# Antibody variants against a pyrimidine dimer DNA glycosylase

The site considered here on pyrimidine dimer DNA glycosylase poses a problem of mixed chemistry. Its helices and loops place acidic and basic side chains among aliphatic and aromatic ones, so a binder must cover nonpolar surface while compensating the polar groups it removes from water. The binder is an antibody Fv of 225 residues.

Target sequence: MRMWNVDPKLMCRKHLLGEHVEMHMFAGTLAKGISIKGYVDGGLVEVENIRRRHDQLAAEMKARGFKHASPLREDCPLFCEGHVDSEANMIELARRCPECAEIIRKSGRSQ

Starting Fv: VH: QITLKESGPTLVKPTQTLTLTCTVSGFDLTFYDVHWIRQPPGKALEWLGVIISAGVKVYNAAFMSRLTITKDNSKNQVVLTMNNMDPVDTATYYCARLPDMYSNDDYWGQGTLVTVSS VL: DIQMTQSPSSLSASVGDRVTITCKASQDIMRNLAWYQQKPGKAPKLLIYDADSRYTGVPDRFSGSGYGTDFTFTISSLQPEDIATYFCQQGFSSSVTFGQGTKLEIK

Backbone model:
């Protein structure tokens, strides 16, 4: 589980849909009172931004014509914890995923 | 070629600690999750836990009190440690990359049978 | 944890028969469901991922369908080499759950 926090337009279909699911997983875990401290300490989630990130991903899914994005549950606590390095994550996406790399490369050539 | 291979003892006495090593090849542990799964003879698969690419561990709640998963990215090794072994822990133990939201992975080790008896 | 209830637990059918196995998830898992074939003494092999997508090299007699909580795996025309145990697996959460398995035998 992780928040990439990269511009959703730069993400391939698998990573876009995958991170959307992972925002639901974080919210569900928090709503059950289960600790996500490892993800916070590892720089994998910004707890206060789970809802905002979910909504960004859902908007891009809708813009691409993907089937319905479920709304995020409202019964989870969102504390001001964690930091995600979006620039480092974009570099990692490009290293691990050829599709994301191509999208990012094309976007980086614009003025 | 992507490969995973389990190694360690095949016989363990009750109360002892089991240590199994998964040696991986053909992929970078800093980018991929590795799962541990076991299967008692003639029974269903039981998921034990995962170490994700960034080093966070998630364990099956039924085993979390006696289960530790670690890795060494430079040695291409993922290590399972299970304390206080019991005859009911007799199973074939697998390490694997499983399908997730990002990939359709299907890479399993050949498995190693661990027998727990006096 | 997400519980996966698989049925039937065992099944006997003739060569050429259509075989159907079901899995029910205890909560909505969207399409994050995989189907595996396992032969004795071997690791499981992925047949279907994302509920309905065949893995590379899997014959087209194997198919899957479903969304949400109810999933179906089908062998359109059973072959002798399809004797195996079949498992579903949810990949929706950080914890993985397998179904109990369906042992498939040929009459």
């Amino acid at each position: 589980m992780r928040m990439w926090n990269v511009d959703p337009k730069l993400m391939c279909r698998k990573h876009l849909l995958g991170e959307h699911v992972e925002m639901h997983m974080f919210a569900g875990t928090l709503a059950k009172g289960i600790s996500i401290k490892g993800y916070v300490d590892g720089g994998l989630v910004e707890v206060e931004n789970i809802r905002r990130r979910h909504d960004q991903l859902a908007a891009e899914m809708k813009a691409r014509g993907f089937k319905h994005a479920s709304p995020l549950r409202e019964d989870c606590p969102l504390f001001c914890e964690g930091h995600v390095d979006s620039e480092a994550n974009m570099i990692e996406l490009a290293r691990r995923c050829p599709e994301c790399a191509e999208i990012i490369r094309k976007s980086g050539r614009s003025q | 070629q992507i490969t995973l291979k389990e190694s360690g003892p095949t016989l363990v006495k009750p109360t002892q600690t089991l240590t199994l090593t998964c040696t991986v090849s053909g992929f970078d542990l800093t980018f991929y999750d590795v799962h541990w799964i076991r299967q008692p003879p003639g029974k269903a698969l039981e998921w034990l836990g995962v170490i994700i690419s960034a080093g966070v561990k998630v364990y099956n709640a039924a085993f979390m009190s006696r289960l530790t998963i670690t890795k060494d990215n430079s040695k291409n090794q993922v290590v399972l440690t299970m304390n206080n072994m019991d005859p009911v822990d007799t199973a074939t133990y697998y390490c694997a990359r499983l399908p997730d939201m990002y990939s359709n992975d299907d890479y399993w080790g050949q498995g190693t049978l661990v027998t727990v008896s006096s | 944890d997400i519980q996966m209830t698989q049925s039937p637990s065992s099944l006997s059918a003739s060569v050429g028969d259509r075989v159907t196995i079901t899995c029910k998830a205890s909560q909505d898992i969207m399409r994050n469901l995989a189907w595996y074939q396992q032969k004795p003494g071997k690791a499981p092999k992925l047949l279907i991922y994302d509920a309905d997508s065949r893995y590379t090299g899997v014959p087209d007699r194997f198919s899957g369908s479903g969304y949400g909580t109810d999933f179906t795996f089908t062998i359109s025309s059973l072959q002798p080499e399809d004797i195996a145990t079949y498992f579903c697996q949810q990949g929706f959460s950080s914890s993985v759950t397998f179904g109990q398995g369906t042992k498939l035998e040929i009459k």

All structures and binding effects described here are model predictions, and experiments might show something different. Antibody residues carry the prefix H: (heavy chain) or L: (light chain), and target residues have none. Numbering is sequential along each chain and follows no antibody scheme.

In the starting model, H:Met101 and H:Tyr102 of CDR-H3 lie against the helix bearing Gly18 and Glu22, and the light chain meets Met1, Lys14 and Val21. CDR-H2 covers Tyr39 and Leu44, while CDR-H1 rests on Glu92, Arg95 and Arg96. Each trial is made from, and compared with, the parent sequence, meaning the best design up to that point.

## 1. H:Ser53

The change is H:serine 53 to aspartate, in CDR-H2, where the serine grazes Arg2 and Arg96. The variant ranks far worse and is not kept. The model cannot place it reliably on the target, so no contacts explain the result. Nearby arginines evidently do not guarantee that an acid is favored.

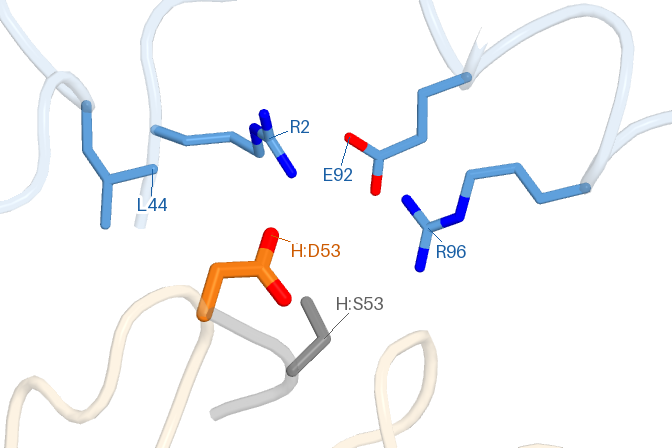
H:serine 53 to aspartate, overlaid on the parent pose, with the old side chain gray, the new one orange, and target residues Arg2, Leu44, Glu92 and Arg96 blue. Dashes in these pictures mark polar contacts in a single prediction; a bond that most other predictions lack is treated as absent in the text.

## 2. H:Tyr32 and H:Tyr102

This trial changes H:tyrosine 32 to lysine and H:tyrosine 102 to arginine. H:Tyr32 only brushes Arg96, whereas H:Tyr102 hydrogen-bonds to Trp4 and Glu22 and lies against His15 and Gly18. Predicted binding is much weaker, and both tyrosines stay. No dependable pose emerges. Loss of the well-connected H:Tyr102 ring is a plausible cause, though the changes are not tested separately.

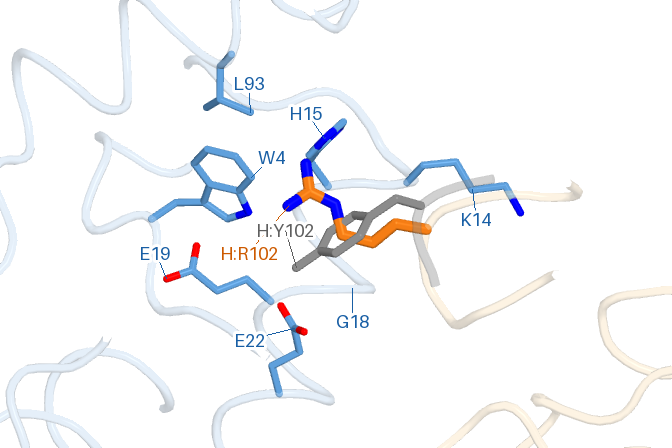
H:tyrosine 102 to arginine, overlaid on the parent pose near Trp4, His15, Gly18 and Glu22.

## 3. H:Phe31

In CDR-H1, H:phenylalanine 31 is changed to glutamate. The phenylalanine rests on Glu92, Arg95 and Arg96, with a backbone hydrogen bond to Arg96. Predicted affinity decreases, and the parent sequence stands. The variant's placement is uncertain, so repulsion from Glu92 is only a possible explanation.

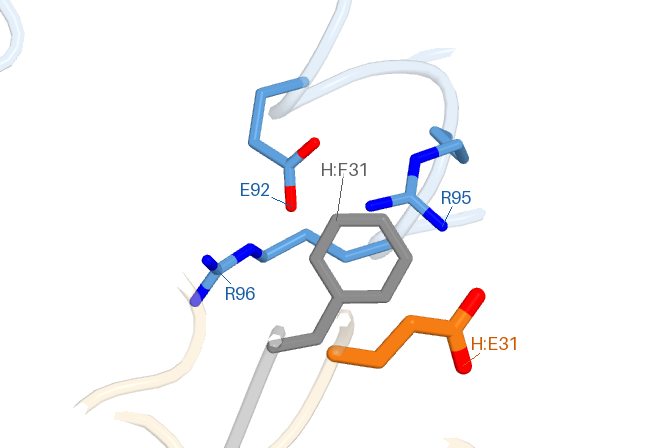
H:phenylalanine 31 to glutamate, with Glu92, Arg95 and Arg96.

## 4. L:Ser94

Here L:serine 94, a CDR-L3 residue in contact with Met1, is changed to proline. The variant ranks higher and becomes the parent sequence. The proline keeps the Met1 contact and also reaches Thr29. Its ring probably offers a better nonpolar surface and may stiffen the loop.

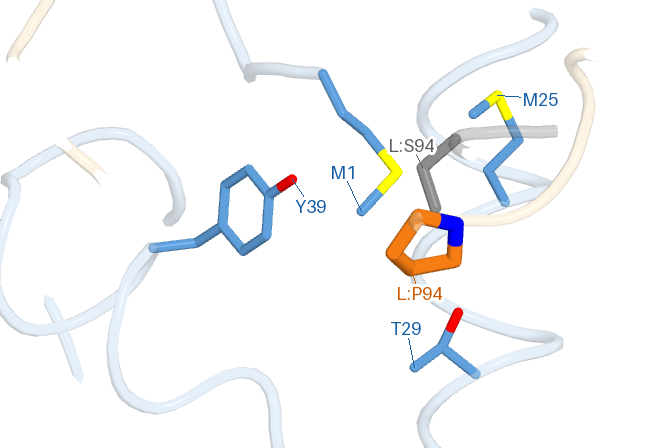
L:serine 94 to proline, with Met1, Met25, Thr29 and Tyr39.

## 5. L:Arg31 and L:Asn32

The changes, both in CDR-L1, are L:arginine 31 to tyrosine and L:asparagine 32 to isoleucine. The arginine has no persistent partner on the target, and the asparagine just reaches Val21. Predicted affinity increases, and both changes are carried forward.

Both new side chains sit against Val21. Elsewhere, H:Tyr102 adds contact with Glu19 and a hydrogen bond to the Arg2 backbone, and L:Asp50 regains its starting salt bridge with Lys14. Enclosing the valine in hydrophobic groups likely helps, but neither change can be credited alone.

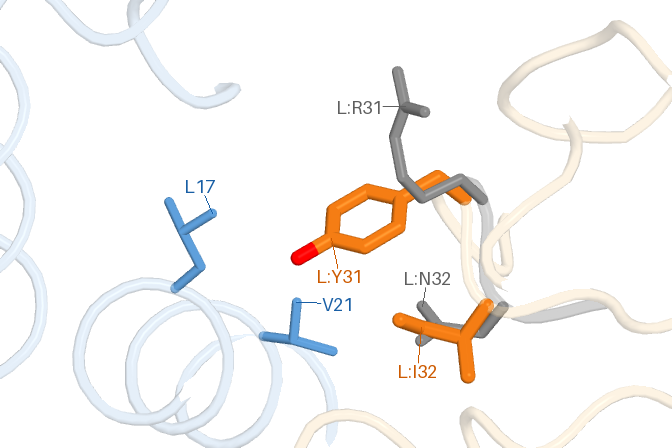
L:arginine 31 to tyrosine and L:asparagine 32 to isoleucine, with Leu17 and Val21.

## 6. H:Met101 and L:Asp50

This trial combines H:methionine 101 to histidine with L:aspartate 50 to serine. The methionine touches Met1, Gly18, Val21 and Glu22, and the CDR-L2 aspartate pairs with Lys14. By the model, the variant is more likely to bind, and it becomes the parent sequence.

H:His101 lies against Gly18, Val21, Glu22 and Met25 and hydrogen-bonds to Glu22, while L:Ser50 makes no lasting contact. H:Tyr102 now meets Lys14, and H:Phe31 loses its Glu92 contact and its backbone bond to Arg96. An added polar partner for Glu22 may outweigh the lost salt bridge, although the two effects are not separated.

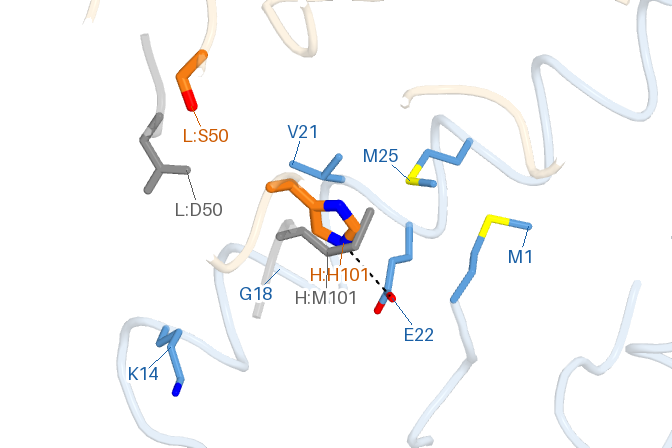
H:methionine 101 to histidine and L:aspartate 50 to serine, with Lys14, Gly18, Val21, Glu22 and Met25.

## 7. H:Ala54 and H:Val58

In CDR-H2, the changes are H:alanine 54 to isoleucine and H:valine 58 to glutamine. The alanine contacts Leu44 and the valine Tyr39. Predicted affinity decreases sharply, and neither change is kept. The isoleucine still meets Leu44, but the glutamine only skims Ile34, Ser35 and Tyr39. H:Ile52 also loses Tyr39 and H:Phe31 loses Arg96, suggesting that the larger side chains displace the heavy-chain loops.

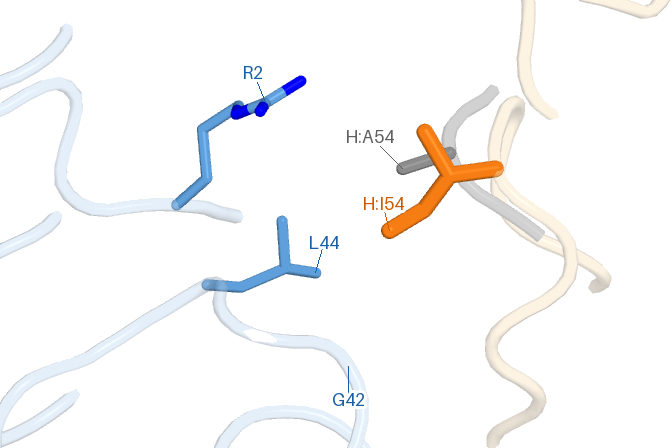
H:alanine 54 to isoleucine, with Arg2, Gly42 and Leu44.

## 8. H:Ile52 and L:Pro94

This trial changes H:isoleucine 52 to tyrosine and L:proline 94 to asparagine. Both old residues touch Tyr39, and the proline also touches Met1. The variant ranks far lower and is set aside. H:Tyr52 stays against Tyr39, while L:Asn94 exchanges the proline's contacts for a hydrogen bond to Thr29. Lost nonpolar contact in CDR-L3, extra bulk in CDR-H2, or both could be responsible.

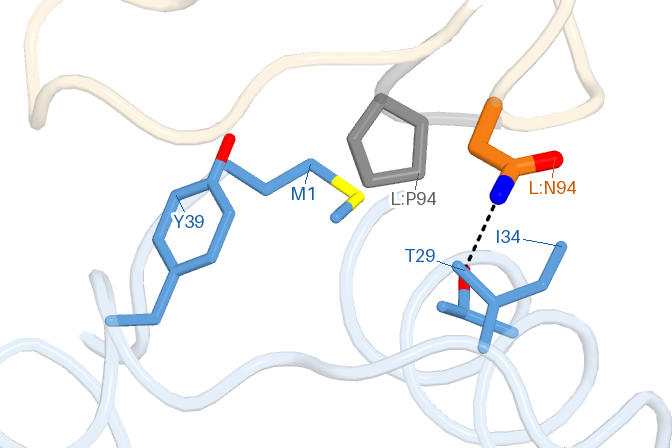
L:proline 94 to asparagine, with Met1, Thr29, Ile34 and Tyr39.

## 9. H:Asn104 and L:Ile32

The changes are H:asparagine 104 to aspartate and L:isoleucine 32 to threonine. The CDR-H3 asparagine has no stable target contact, and the isoleucine adjoins Val21. Predicted binding is weaker, so the parent sequence is retained. H:Asp104 likewise finds no partner, and L:Thr32 still touches Val21. The smaller, more polar threonine may cover the valine less well, though the added charge could also matter.

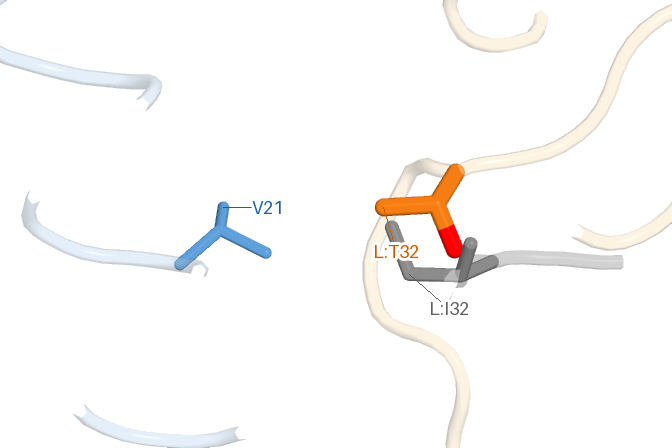
L:isoleucine 32 to threonine, with Val21.

## 10. H:Ser53

The change of H:serine 53 to aspartate is made in the current parent sequence, where the serine hydrogen-bonds to Arg96. The model finds this variant much less likely to bind, and the serine stays. The aspartate forms no salt bridge and only brushes Met1 and Leu44, while H:Val58 loses Tyr39. In this pose, the carboxylate probably sheds water without gaining a compensating partner.

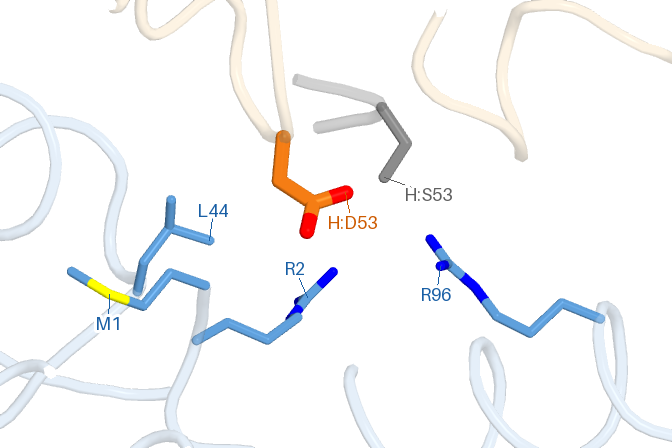
H:serine 53 to aspartate, with Met1, Arg2, Leu44 and Arg96.

## 11. H:Ile52

Here H:isoleucine 52, which lies against Tyr39, is changed to glutamate. Predicted binding is stronger, and the change is carried forward. The glutamate preserves that contact and adds hydrogen bonds to Tyr39 and the Met1 backbone. H:Tyr102 also bonds to Trp4, although H:Val58 leaves Tyr39. The gain belongs to this single change, probably because glutamate's methylenes maintain packing while its carboxylate reaches hydrogen-bond donors.

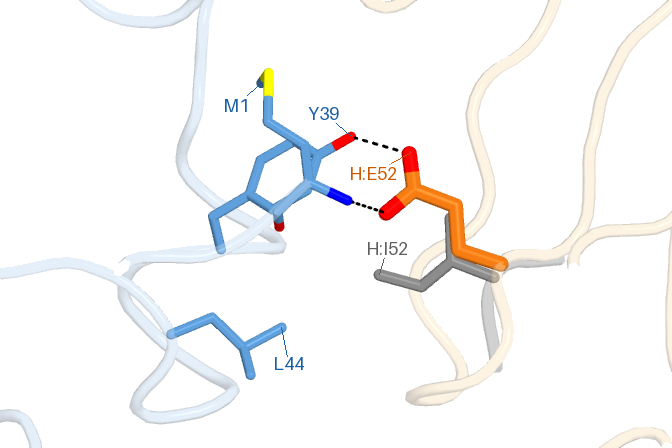
H:isoleucine 52 to glutamate, with Met1, Tyr39 and Leu44.

## 12. L:Met30 and L:Ile32

This trial pairs L:methionine 30 to threonine with L:isoleucine 32 to tryptophan. Both old residues contact Val21, and the methionine extends to His24. The variant ranks far worse and is dropped. The tryptophan meets Val21, but the threonine has no consistent contact, and L:Tyr31 comes away from the valine. Shortening one side chain while enlarging another appears to disrupt the fit of CDR-L1.

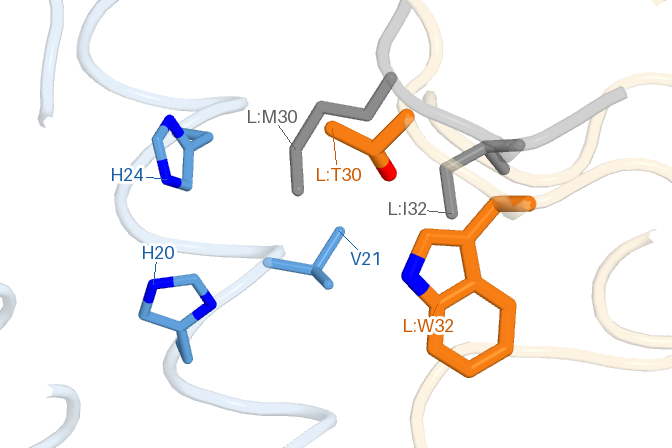
L:methionine 30 to threonine and L:isoleucine 32 to tryptophan, with His20, Val21 and His24.

## 13. H:Ser53 and L:Gly91

The changes are H:serine 53 to aspartate and, in CDR-L3, L:glycine 91 to tyrosine. The serine now makes only marginal contact with Arg96, as does the glycine with Met25. Predicted affinity increases, and both changes enter the parent sequence.

H:Asp53 forms salt bridges with Arg2 and Arg96, while L:Tyr91 just grazes Met1. H:His101 trades Met25 for Met1, and L:Gln27 hydrogen-bonds to Lys32. The aspartate thus finds partners not seen in trials 1 and 10. The neighboring H:Glu52, the new L:Tyr91, or both may help position it, but no variant separates their roles.

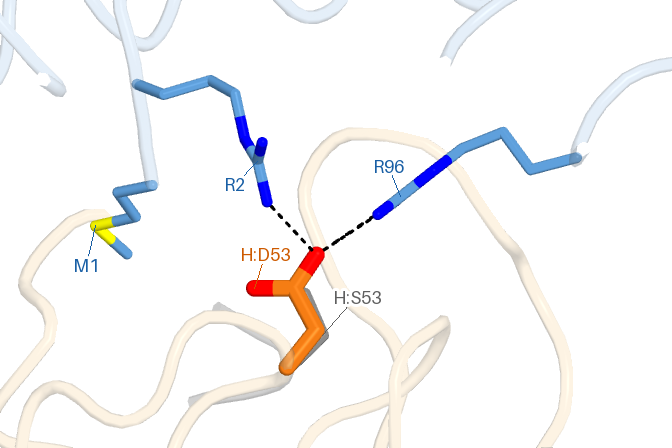
H:serine 53 to aspartate, with Met1, Arg2 and Arg96.

## 14. H:Asp28 and H:Phe31

In CDR-H1, this trial changes H:aspartate 28 to isoleucine and H:phenylalanine 31 to tyrosine. The aspartate lightly touches Arg95, and the phenylalanine rests on Arg95 and Arg96. Predicted binding is about the same, and the parent sequence stands. The tyrosine reproduces the ring's contacts and the isoleucine does not engage the target, consistent with a largely unaltered interface.

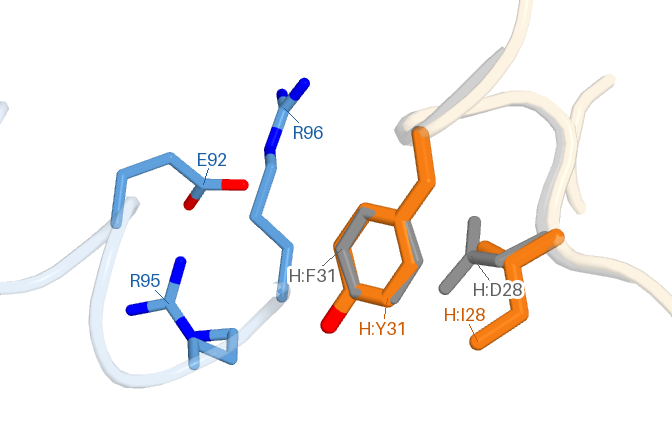
H:phenylalanine 31 to tyrosine and H:aspartate 28 to isoleucine, with Glu92, Arg95 and Arg96.

## 15. H:Val56 and L:Ile32

The changes are H:valine 56 to tryptophan and L:isoleucine 32 to tyrosine. The CDR-H2 valine contacts Tyr39, and the isoleucine Val21. Predicted affinity decreases greatly, and neither is adopted. Both rings keep those partners, and the tryptophan adds Gly38. However, H:His101 shifts from Met1 to Met25, L:Gln27 no longer lies against Lys32, and L:Met30 loses His24. The added bulk may push neighboring residues out of place.

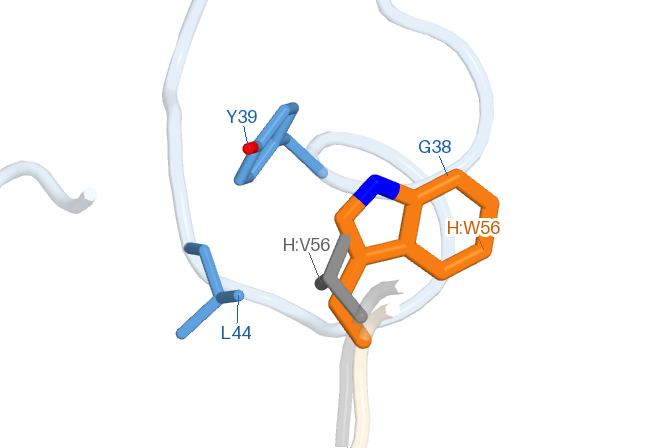
H:valine 56 to tryptophan, with Gly38, Tyr39 and Leu44.

## 16. H:Phe31

Here H:phenylalanine 31, lying across Arg95 and Arg96, is changed to threonine. The variant ranks about level with the parent sequence, which is retained. The threonine hydrogen-bonds to Arg95 and stays against Arg96. A polar bond apparently substitutes for the ring's contact, so this position need not be aromatic.

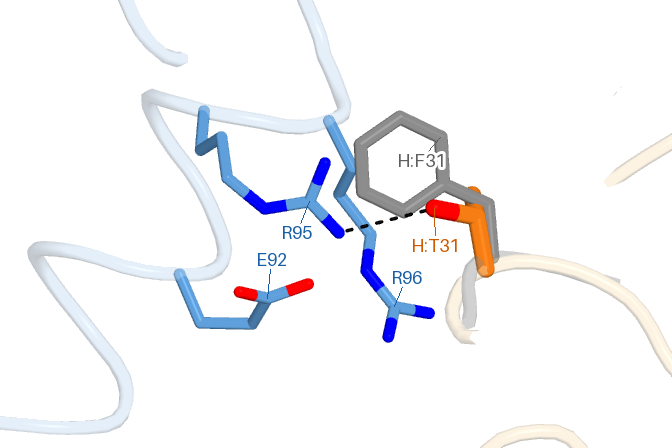
H:phenylalanine 31 to threonine, with Glu92, Arg95 and Arg96.

## 17. H:Thr30 and H:Asp53

This trial changes H:threonine 30 to glutamate and H:aspartate 53 to tryptophan. The threonine makes a backbone hydrogen bond to Arg96, and the aspartate bridges Arg2 and Arg96. Predicted binding is much weaker, and the variant is not kept. H:Glu30 forms a salt bridge with Arg95 and H:Trp53 lies against Arg2 and Glu92, but H:His101 loses its hydrogen bond to Glu22. The new contacts probably fail to repay the lost ion pairs and the disturbance of CDR-H3.

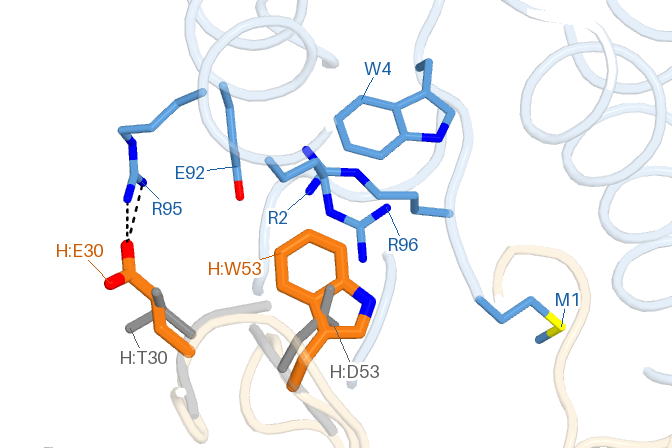
H:aspartate 53 to tryptophan and H:threonine 30 to glutamate, with Arg2, Glu92, Arg95 and Arg96.

## The best design and what the target favors

The design from trial 13 is the best of the series. It ranks far higher than the starting Fv, and its interface is predicted with confidence. It carries H:Glu52, H:Asp53, H:His101, L:Tyr31, L:Ile32, L:Ser50, L:Tyr91 and L:Pro94.

Its sequence: VH: QITLKESGPTLVKPTQTLTLTCTVSGFDLTFYDVHWIRQPPGKALEWLGVIEDAGVKVYNAAFMSRLTITKDNSKNQVVLTMNNMDPVDTATYYCARLPDHYSNDDYWGQGTLVTVSS VL: DIQMTQSPSSLSASVGDRVTITCKASQDIMYILAWYQQKPGKAPKLLIYSADSRYTGVPDRFSGSGYGTDFTFTISSLQPEDIATYFCQQYFSPSVTFGQGTKLEIK

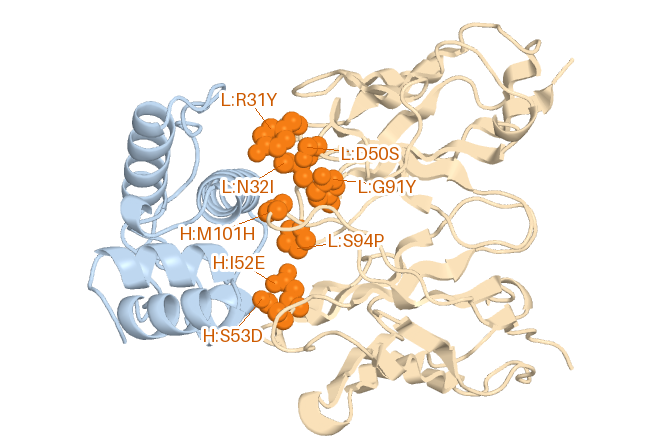
The whole final complex, with the target pale blue, the binder pale orange, and side chains that differ from the start as orange spheres.

The predictions favor hydrogen-bonding rings at Glu22, supplied by H:His101 and H:Tyr102, with the tyrosine also bonding to Trp4. Around the adjacent Val21 they favor a hydrophobic cover of L:Met30, L:Tyr31, L:Ile32 and L:Phe92, which L:Pro94 extends over Met1, Met25 and Tyr39. A medium-sized aliphatic residue seems best at L:32, although every substitution there accompanies another change.

In CDR-H2, the predictions favor acids that reach specific partners: H:Glu52 with Tyr39 and the Met1 backbone, and H:Asp53 with Arg2 and Arg96. The aspartate is favored only in the design that also has H:Glu52 and L:Tyr91. Beside Arg95 and Arg96, position H:31 accepts phenylalanine, tyrosine or threonine, whereas glutamate ranks lower in the starting Fv.

The predictions argue against leaving a carboxylate unpaired within the interface. On the evidence of paired changes, they also disfavor arginine in place of H:Tyr102, small polar residues at L:30 or L:94, and added bulk at H:Ala54, H:Val56 or L:Ile32.